# Nanobody mutations at the surface of an archaeal isochorismatase-like protein

An arginine on a surface loop marked the binding site of the target, an archaeal isochorismatase-like domain-containing protein. The binder was a nanobody (VHH). All structures and effects on binding were computed, and none was tested experimentally.

Target sequence: MLLLIDVQRGFVSARTEHAVQRIRDLLDCPFGTVVATRFVNVPGSPYRELMGWTGMSSPPDTDLLDFVEERADAVIEKHLYTAVGGRLLALLQERGAGTVYIAGFDTDCCILKNAEDLFERGIPCRVLMHYTASNGGPASEDAARTVLMRSIGSAGVIDGPIGPSDI

Starting nanobody: QVQLVESGGGLVQAGGSLRLSCAASRSILGKYIMGWYRQAPGKQRELVADISIAGSTDYADSVKGRFTIARDNAKNTAYLQMNSLKPEDTAVYYCNANFPFSGSDELWGQGTQVTVSS

Backbone model:
């Protein structure tokens, strides 16, 4: 299973746009199931109340990139960092998925949180660092790598590009 | 509405130095990640230097050791010190600011020309 985290128009910036083509190329790999998440920053969210951030509230910013929407077998809307919950866990069980591969935005936020939540559920996961980016910039991506290598183990962090034979 | 205004570009001989400035019209830079990008004729825009809210910096390999990014939050200004300039540094240089959670708040300056003569 590939879990595409928040590959949405409003998360594309000068700091993340290089990952868009990488993610497009990743979808040529023979993943059995592709699940995409859609983040929406709703009224009353901790992002608004605790951080003063009101972005990602409505279309077009909340729209999935077209190639993701076309390819995804399921879309999970979420209002917080994690998508790891009843619907995702049910999809994993139904599909008999062994390892969950993770790509998308942002490396140090939603990617990190979902990887650690899968780890705590005992679900094998691989963060595909080459296919992630952060609106926090390269320093935030490096910090996320360091944290993930400790928190989920180095085998769960893939730095280089992958090909179809790696699935 | 926040605007970014670059200054300090111009013509310089190879081996020379320039200091670019990026002044924000209203925003407090302490909430934005700041960066410098450049675009040479016929090429794609590329990252030159980036500075986080906490002050962590990142540089393109082609400019490491020659360029330094800095920010002065009290003056709402970011700087790019460019030393040991080479003809291949010739480009339009753009200031960029982004709120750290999405590209929807991303801001660009108008660009300033830097020309390095041999």

Numbering was sequential along each chain, with no antibody scheme. Each trial modified the baseline, the best design up to that point. Mutated residues always belonged to the binder.

## 1. F101Y

F101, in CDR3, rested against target M51 and W53. For binding to the target, F101Y was predicted to be inconsequential. Tyrosine kept the same packing, suggesting that the added hydroxyl mattered little. F101 was retained.

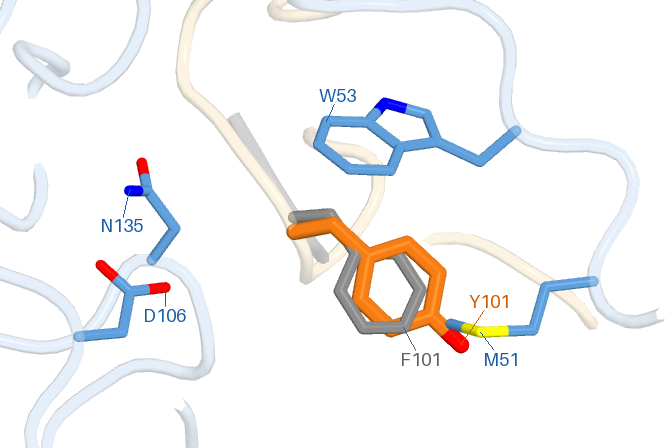
F101Y near target M51, W53, D106 and N135, with the old side chain gray, the new one orange and target residues blue. In every panel, a dashed line is a polar contact in that particular model; a bond that most other predictions lack is treated as absent in the text.

## 2. E106T

E106, in CDR3, packed against target S13 and hydrogen-bonded to the A14 backbone. Relative to the baseline, E106T made the predicted interaction much weaker, and it was dropped. The variant could not be placed reliably; threonine was probably too short to replace glutamate's hydrogen bond.

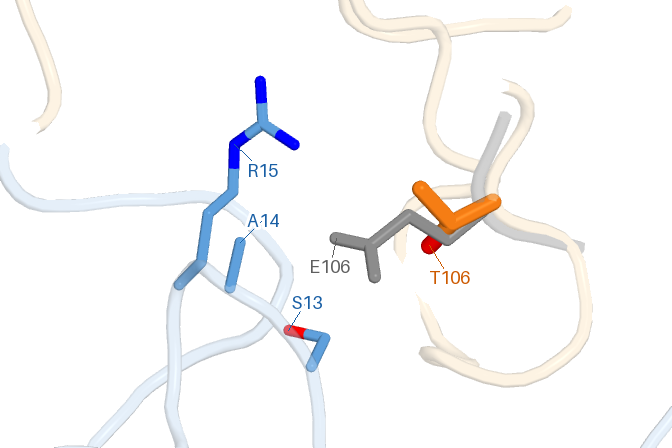
E106T near target S13, A14 and R15.

## 3. D50E

D50, in CDR2, formed a salt bridge with target R15. Set against the baseline, the D50E variant was inferior in predicted binding and was discarded. Its pose was uncertain. Because the charge was conserved, the extra methylene may have misaligned the carboxylate.

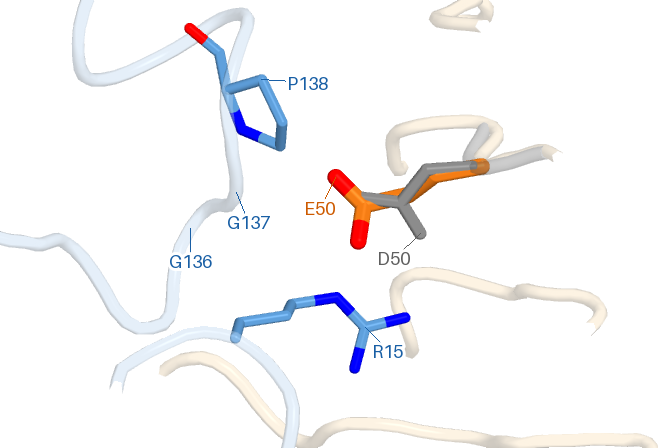
D50E, overlaid on the earlier pose, near target R15 and G136 to P138.

## 4. N96D, G103D and D105N

In CDR3, N96 hydrogen-bonded to target R15, the G103 backbone bonded to target G10 and N135, and D105 grazed target W53. N96D, G103D and D105N produced far looser modeled binding and were rejected. No dependable pose emerged. Losing glycine may have strained the loop, although no mutation was isolated.

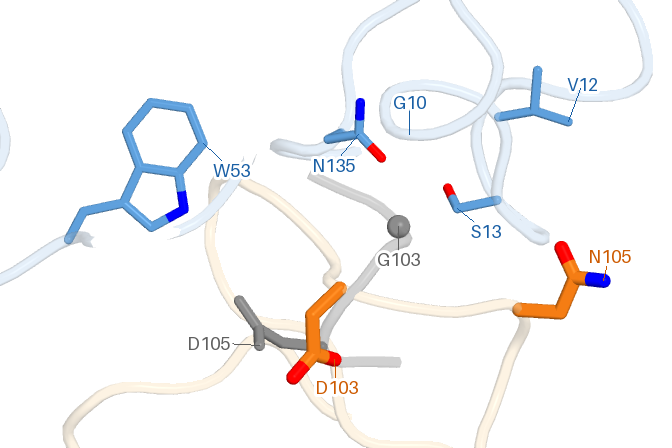
G103D and D105N, overlaid on the earlier pose, near target G10, S13, W53 and N135.

## 5. D58T

D58, in CDR2, lay against target P138. Following D58T, predicted affinity increased, and the variant became the baseline. Threonine still packed there, and binder framework residue R45 gained a salt bridge with target E17. A neutral side chain plausibly suited the nonpolar proline ring better than a carboxylate.

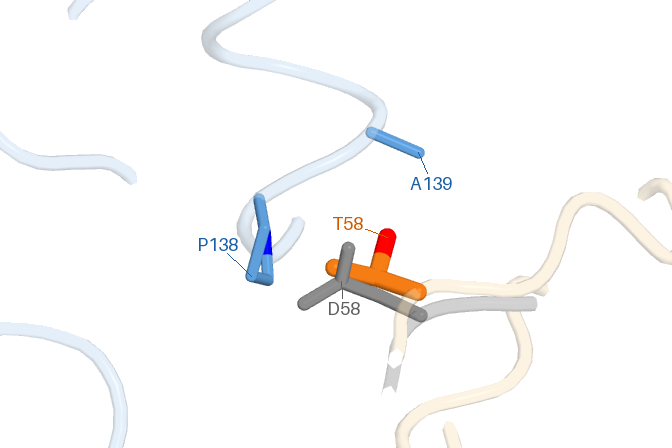
D58T near target P138 and A139.

## 6. M34A, G35A and D105L

M34 and G35, in CDR1, lightly touched target R15, as D105 did target W53. Given M34A, G35A and D105L, expected binding was greatly diminished, and the baseline stood. Without a reliable pose, the cause remained unclear. Position 34 usually faces the nanobody core, where alanine might have left a cavity.

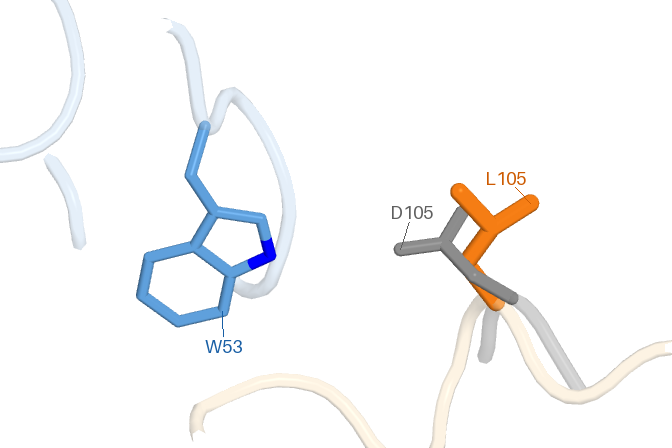
D105L near target W53.

## 7. I53T and P100G

I53, in CDR2, had no consistent target contact, while P100, in CDR3, brushed target D106, N135 and G136. Together, I53T and P100G were predicted to benefit binding, and both were carried forward. Their contacts were unchanged and did not explain the gain. Glycine may have relaxed CDR3, but neither mutation was tested alone.

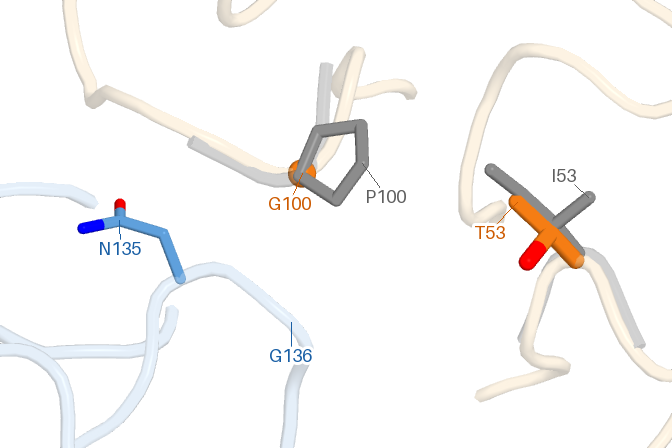
P100G and I53T, shown with target N135 and G136.

## 8. N98R

N98, in CDR3, sat at the edge of target R15 and N135. N98R made the modeled interaction much weaker and was not kept. The arginine hydrogen-bonded to N135 but pressed against the like-charged R15, which lost its packing with binder I33 while gaining a salt bridge to binder E106. Repulsion probably outweighed the new bonds.

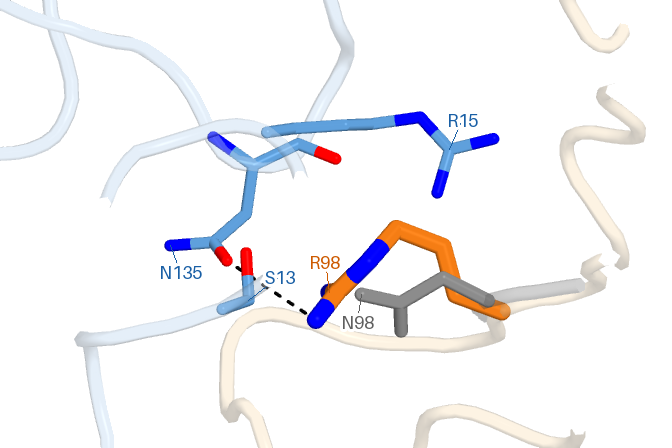
N98R near target S13, R15 and N135.

## 9. F101P, S102K and D105N

F101 packed against target M51 and W53, S102 met target M56, and D105 now hydrogen-bonded to W53. The F101P, S102K and D105N variant was far inferior in predicted binding and was discarded. Proline kept the packing, and lysine formed a salt bridge with target D6 but approached the like-charged target K78. The hydrogen bonds from position 105 to W53 and from binder G103 to target G10 disappeared, and these losses may have contributed.

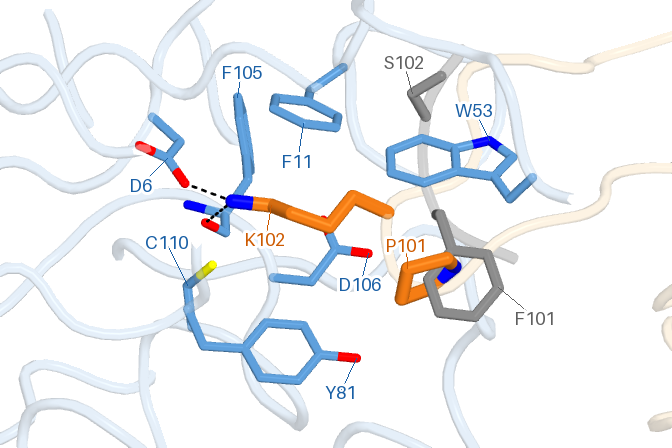
S102K and F101P near target D6, F11, W53 and C110, with the old binder overlaid on the new pose.

## 10. I33A

I33, in CDR1, leaned on target R15 and G136. Compared with the baseline, I33A produced about equivalent predicted binding, and isoleucine stayed. Alanine only grazed those residues, implying that this packing contributed little.

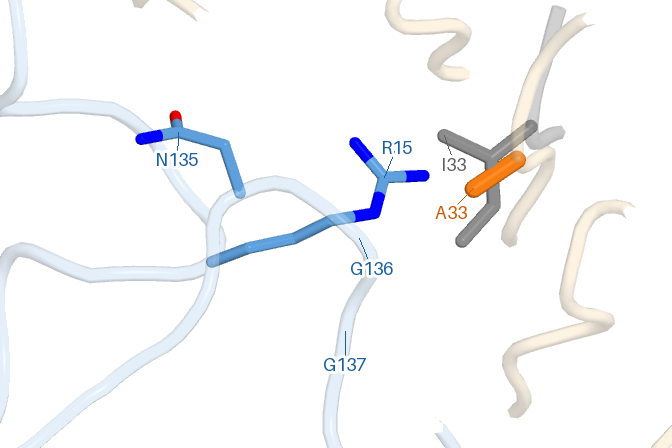
I33A near target R15 and N135 to G137.

## 11. G100L and S102G

G100 skimmed target D106, N135 and G136, and S102 contacted target M56. After G100L and S102G, predicted affinity was roughly maintained, leaving the baseline unchanged. Leucine packed against target M51 and W53, position 102 left M56, and binder N98 gained hydrogen bonds to N135. The loop apparently accommodated the pair without net benefit.

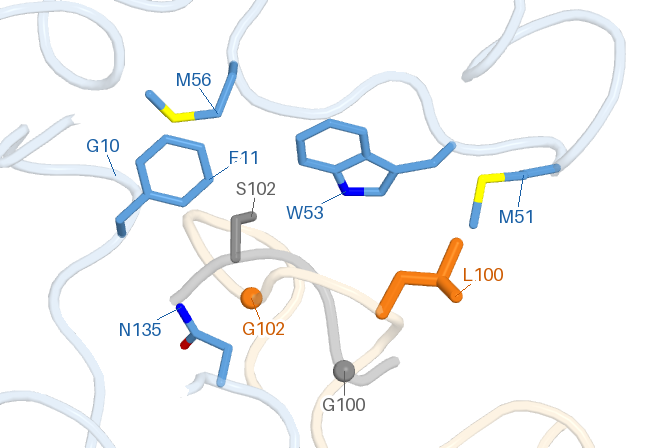
G100L and S102G near target M51, W53, M56 and N135.

## 12. S56L, F99I and S102Y

S56, in CDR2, grazed target A139, while F99 and S102, in CDR3, packed against target W53 and M56, respectively. Given S56L, F99I and S102Y, expected binding was diminished, and the set was dropped. Leucine packed against A139, and tyrosine against target F11, W53, G55 and M56. However, I99 made no consistent contact, and binder D105 lost its bond to W53. The added bulk seemingly failed to offset those losses.

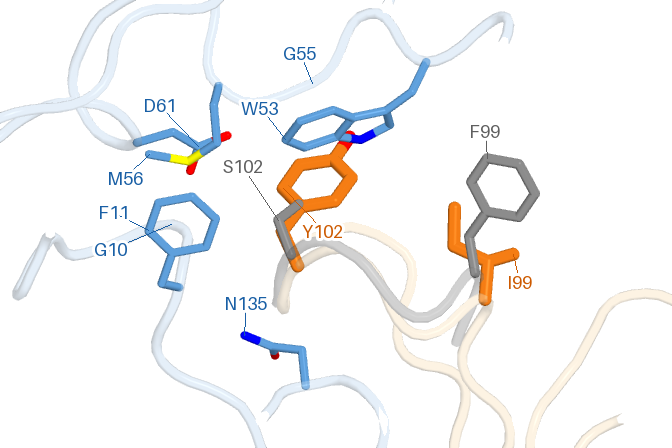
S102Y and F99I near target F11, W53, G55 and M56.

## 13. G35Q, S102V and E106H

G35 bordered target R15, S102 met target M56, and E106 held target S13 and A14. G35Q, S102V and E106H were jointly predicted to be very harmful to binding and were rejected. The pose was unreliable. Losing E106 could have sufficed, as in trial 2, although the other mutations may have contributed.

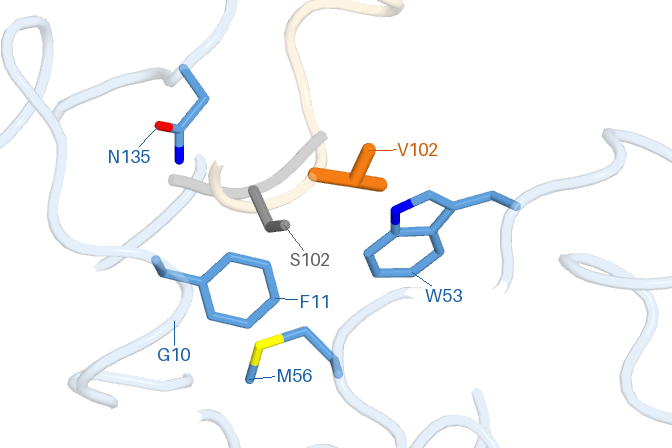
S102V near target F11, W53 and M56.

## 14. G35D, T58R and E106D

G35 lay beside target R15, T58 against target P138, and E106 against target S13 and A14. G35D, T58R and E106D made the predicted interaction weaker, so the baseline remained. Arginine packed against P138 and target A139, and both new aspartates formed salt bridges with R15. Binder D50 lost its own bridge, however, and position 106 no longer bonded to A14. The added acids appeared to displace existing interactions.

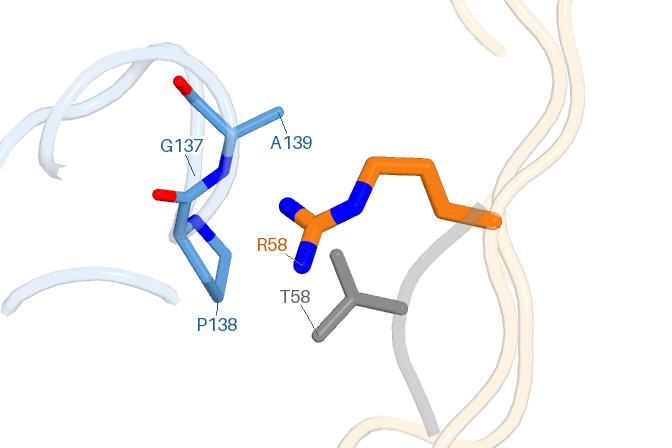
T58R near target G137, P138 and A139.

## 15. G100Y, F101S and G103S

G100 brushed target D106, N135 and G136, F101 packed against target M51 and W53, and G103 bonded to the target G10 backbone. The G100Y, F101S and G103S variant was far inferior in modeled binding and was not adopted. Tyrosine took over M51 and W53, S101 hydrogen-bonded to D106 and N135, and S103 kept the G10 bond. These contacts did not explain the loss, though a rearranged CDR3 may have been strained.

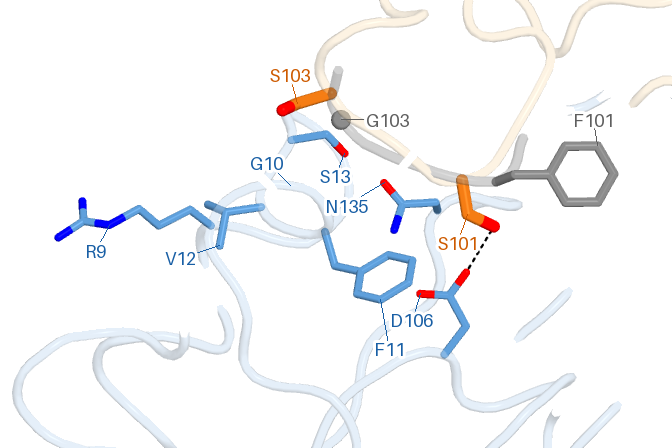
F101S and G103S near target G10, F11, S13, D106 and N135.

## 16. S102G

S102 rested against target M56. S102G alone produced about equivalent predicted binding, and serine was retained. Glycine only skimmed target G10, F11, S13 and N135, so the M56 contact seemed dispensable.

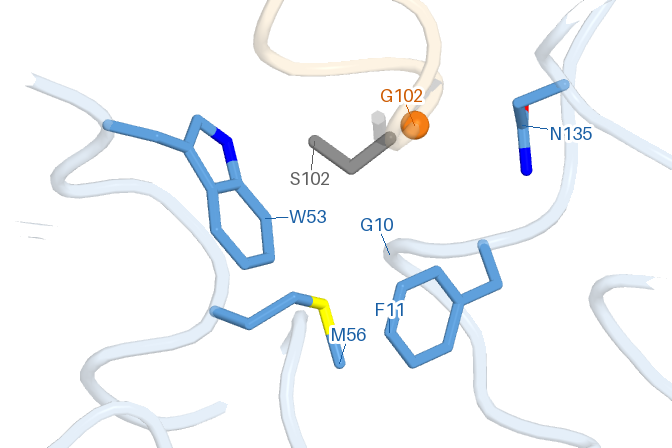
S102G near target G10, F11, M56 and N135.

## 17. M34I, T57P and F99W

M34 grazed target R15, T57 in CDR2 had no consistent target contact, and F99 packed against target W53. Following M34I, T57P and F99W, predicted affinity increased, and all were kept. Tryptophan covered target G52 as well as W53, while contacts at positions 34 and 57 were unchanged. The larger ring offered a plausible explanation, but its effect was not isolated.

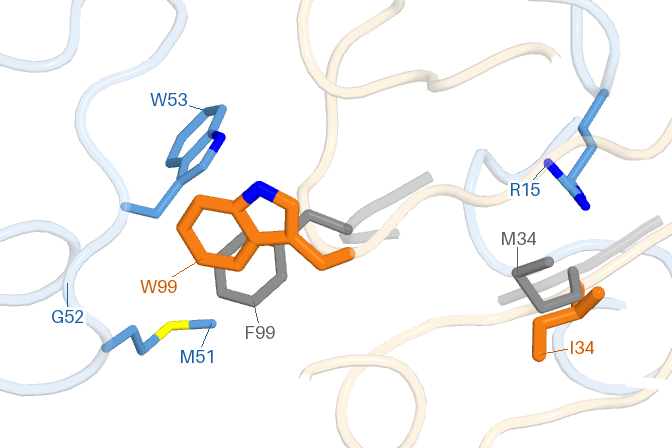
F99W and M34I near target R15, M51, G52 and W53.

## Final design and preferences of the site

The trial 17 variant was the best overall, carrying M34I, I53T, T57P, D58T, F99W and P100G. It had a confidently modeled interface and far better predicted binding than the starting nanobody.

Final nanobody: QVQLVESGGGLVQAGGSLRLSCAASRSILGKYIIGWYRQAPGKQRELVADISTAGSPTYADSVKGRFTIARDNAKNTAYLQMNSLKPEDTAVYYCNANWGFSGSDELWGQGTQVTVSS

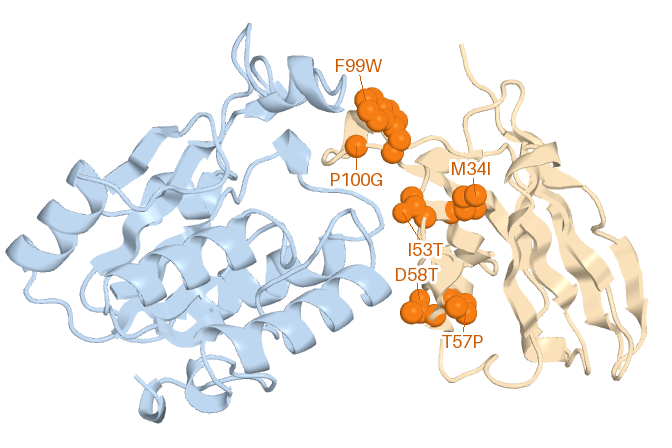
The final complex, with the target pale blue, the binder pale orange and side chains differing from the start as orange spheres.

Around target R15, the predictions favored aspartate at binder position 50, accompanied by the N96 hydrogen bond, and glutamate at 106 to reach the neighboring A14 backbone. They favored aromatic side chains at binder 99 and 101 against target M51, G52 and W53, and neutral threonine at binder 58 against target P138. Binder G103 and D105 supplied hydrogen bonds to target G10 and W53, while framework Y37 and W108 covered target A14 and framework R45 paired with target E17. Binder positions 33 and 102 tolerated smaller residues.

The predictions disfavored a positive charge beside target R15, a longer acid at binder 50 and loss of glutamate at 106. Replacing binder G35 or G103, or removing the aromatic ring at 99 or 101, also accompanied weaker predicted binding, though only in combination with other mutations.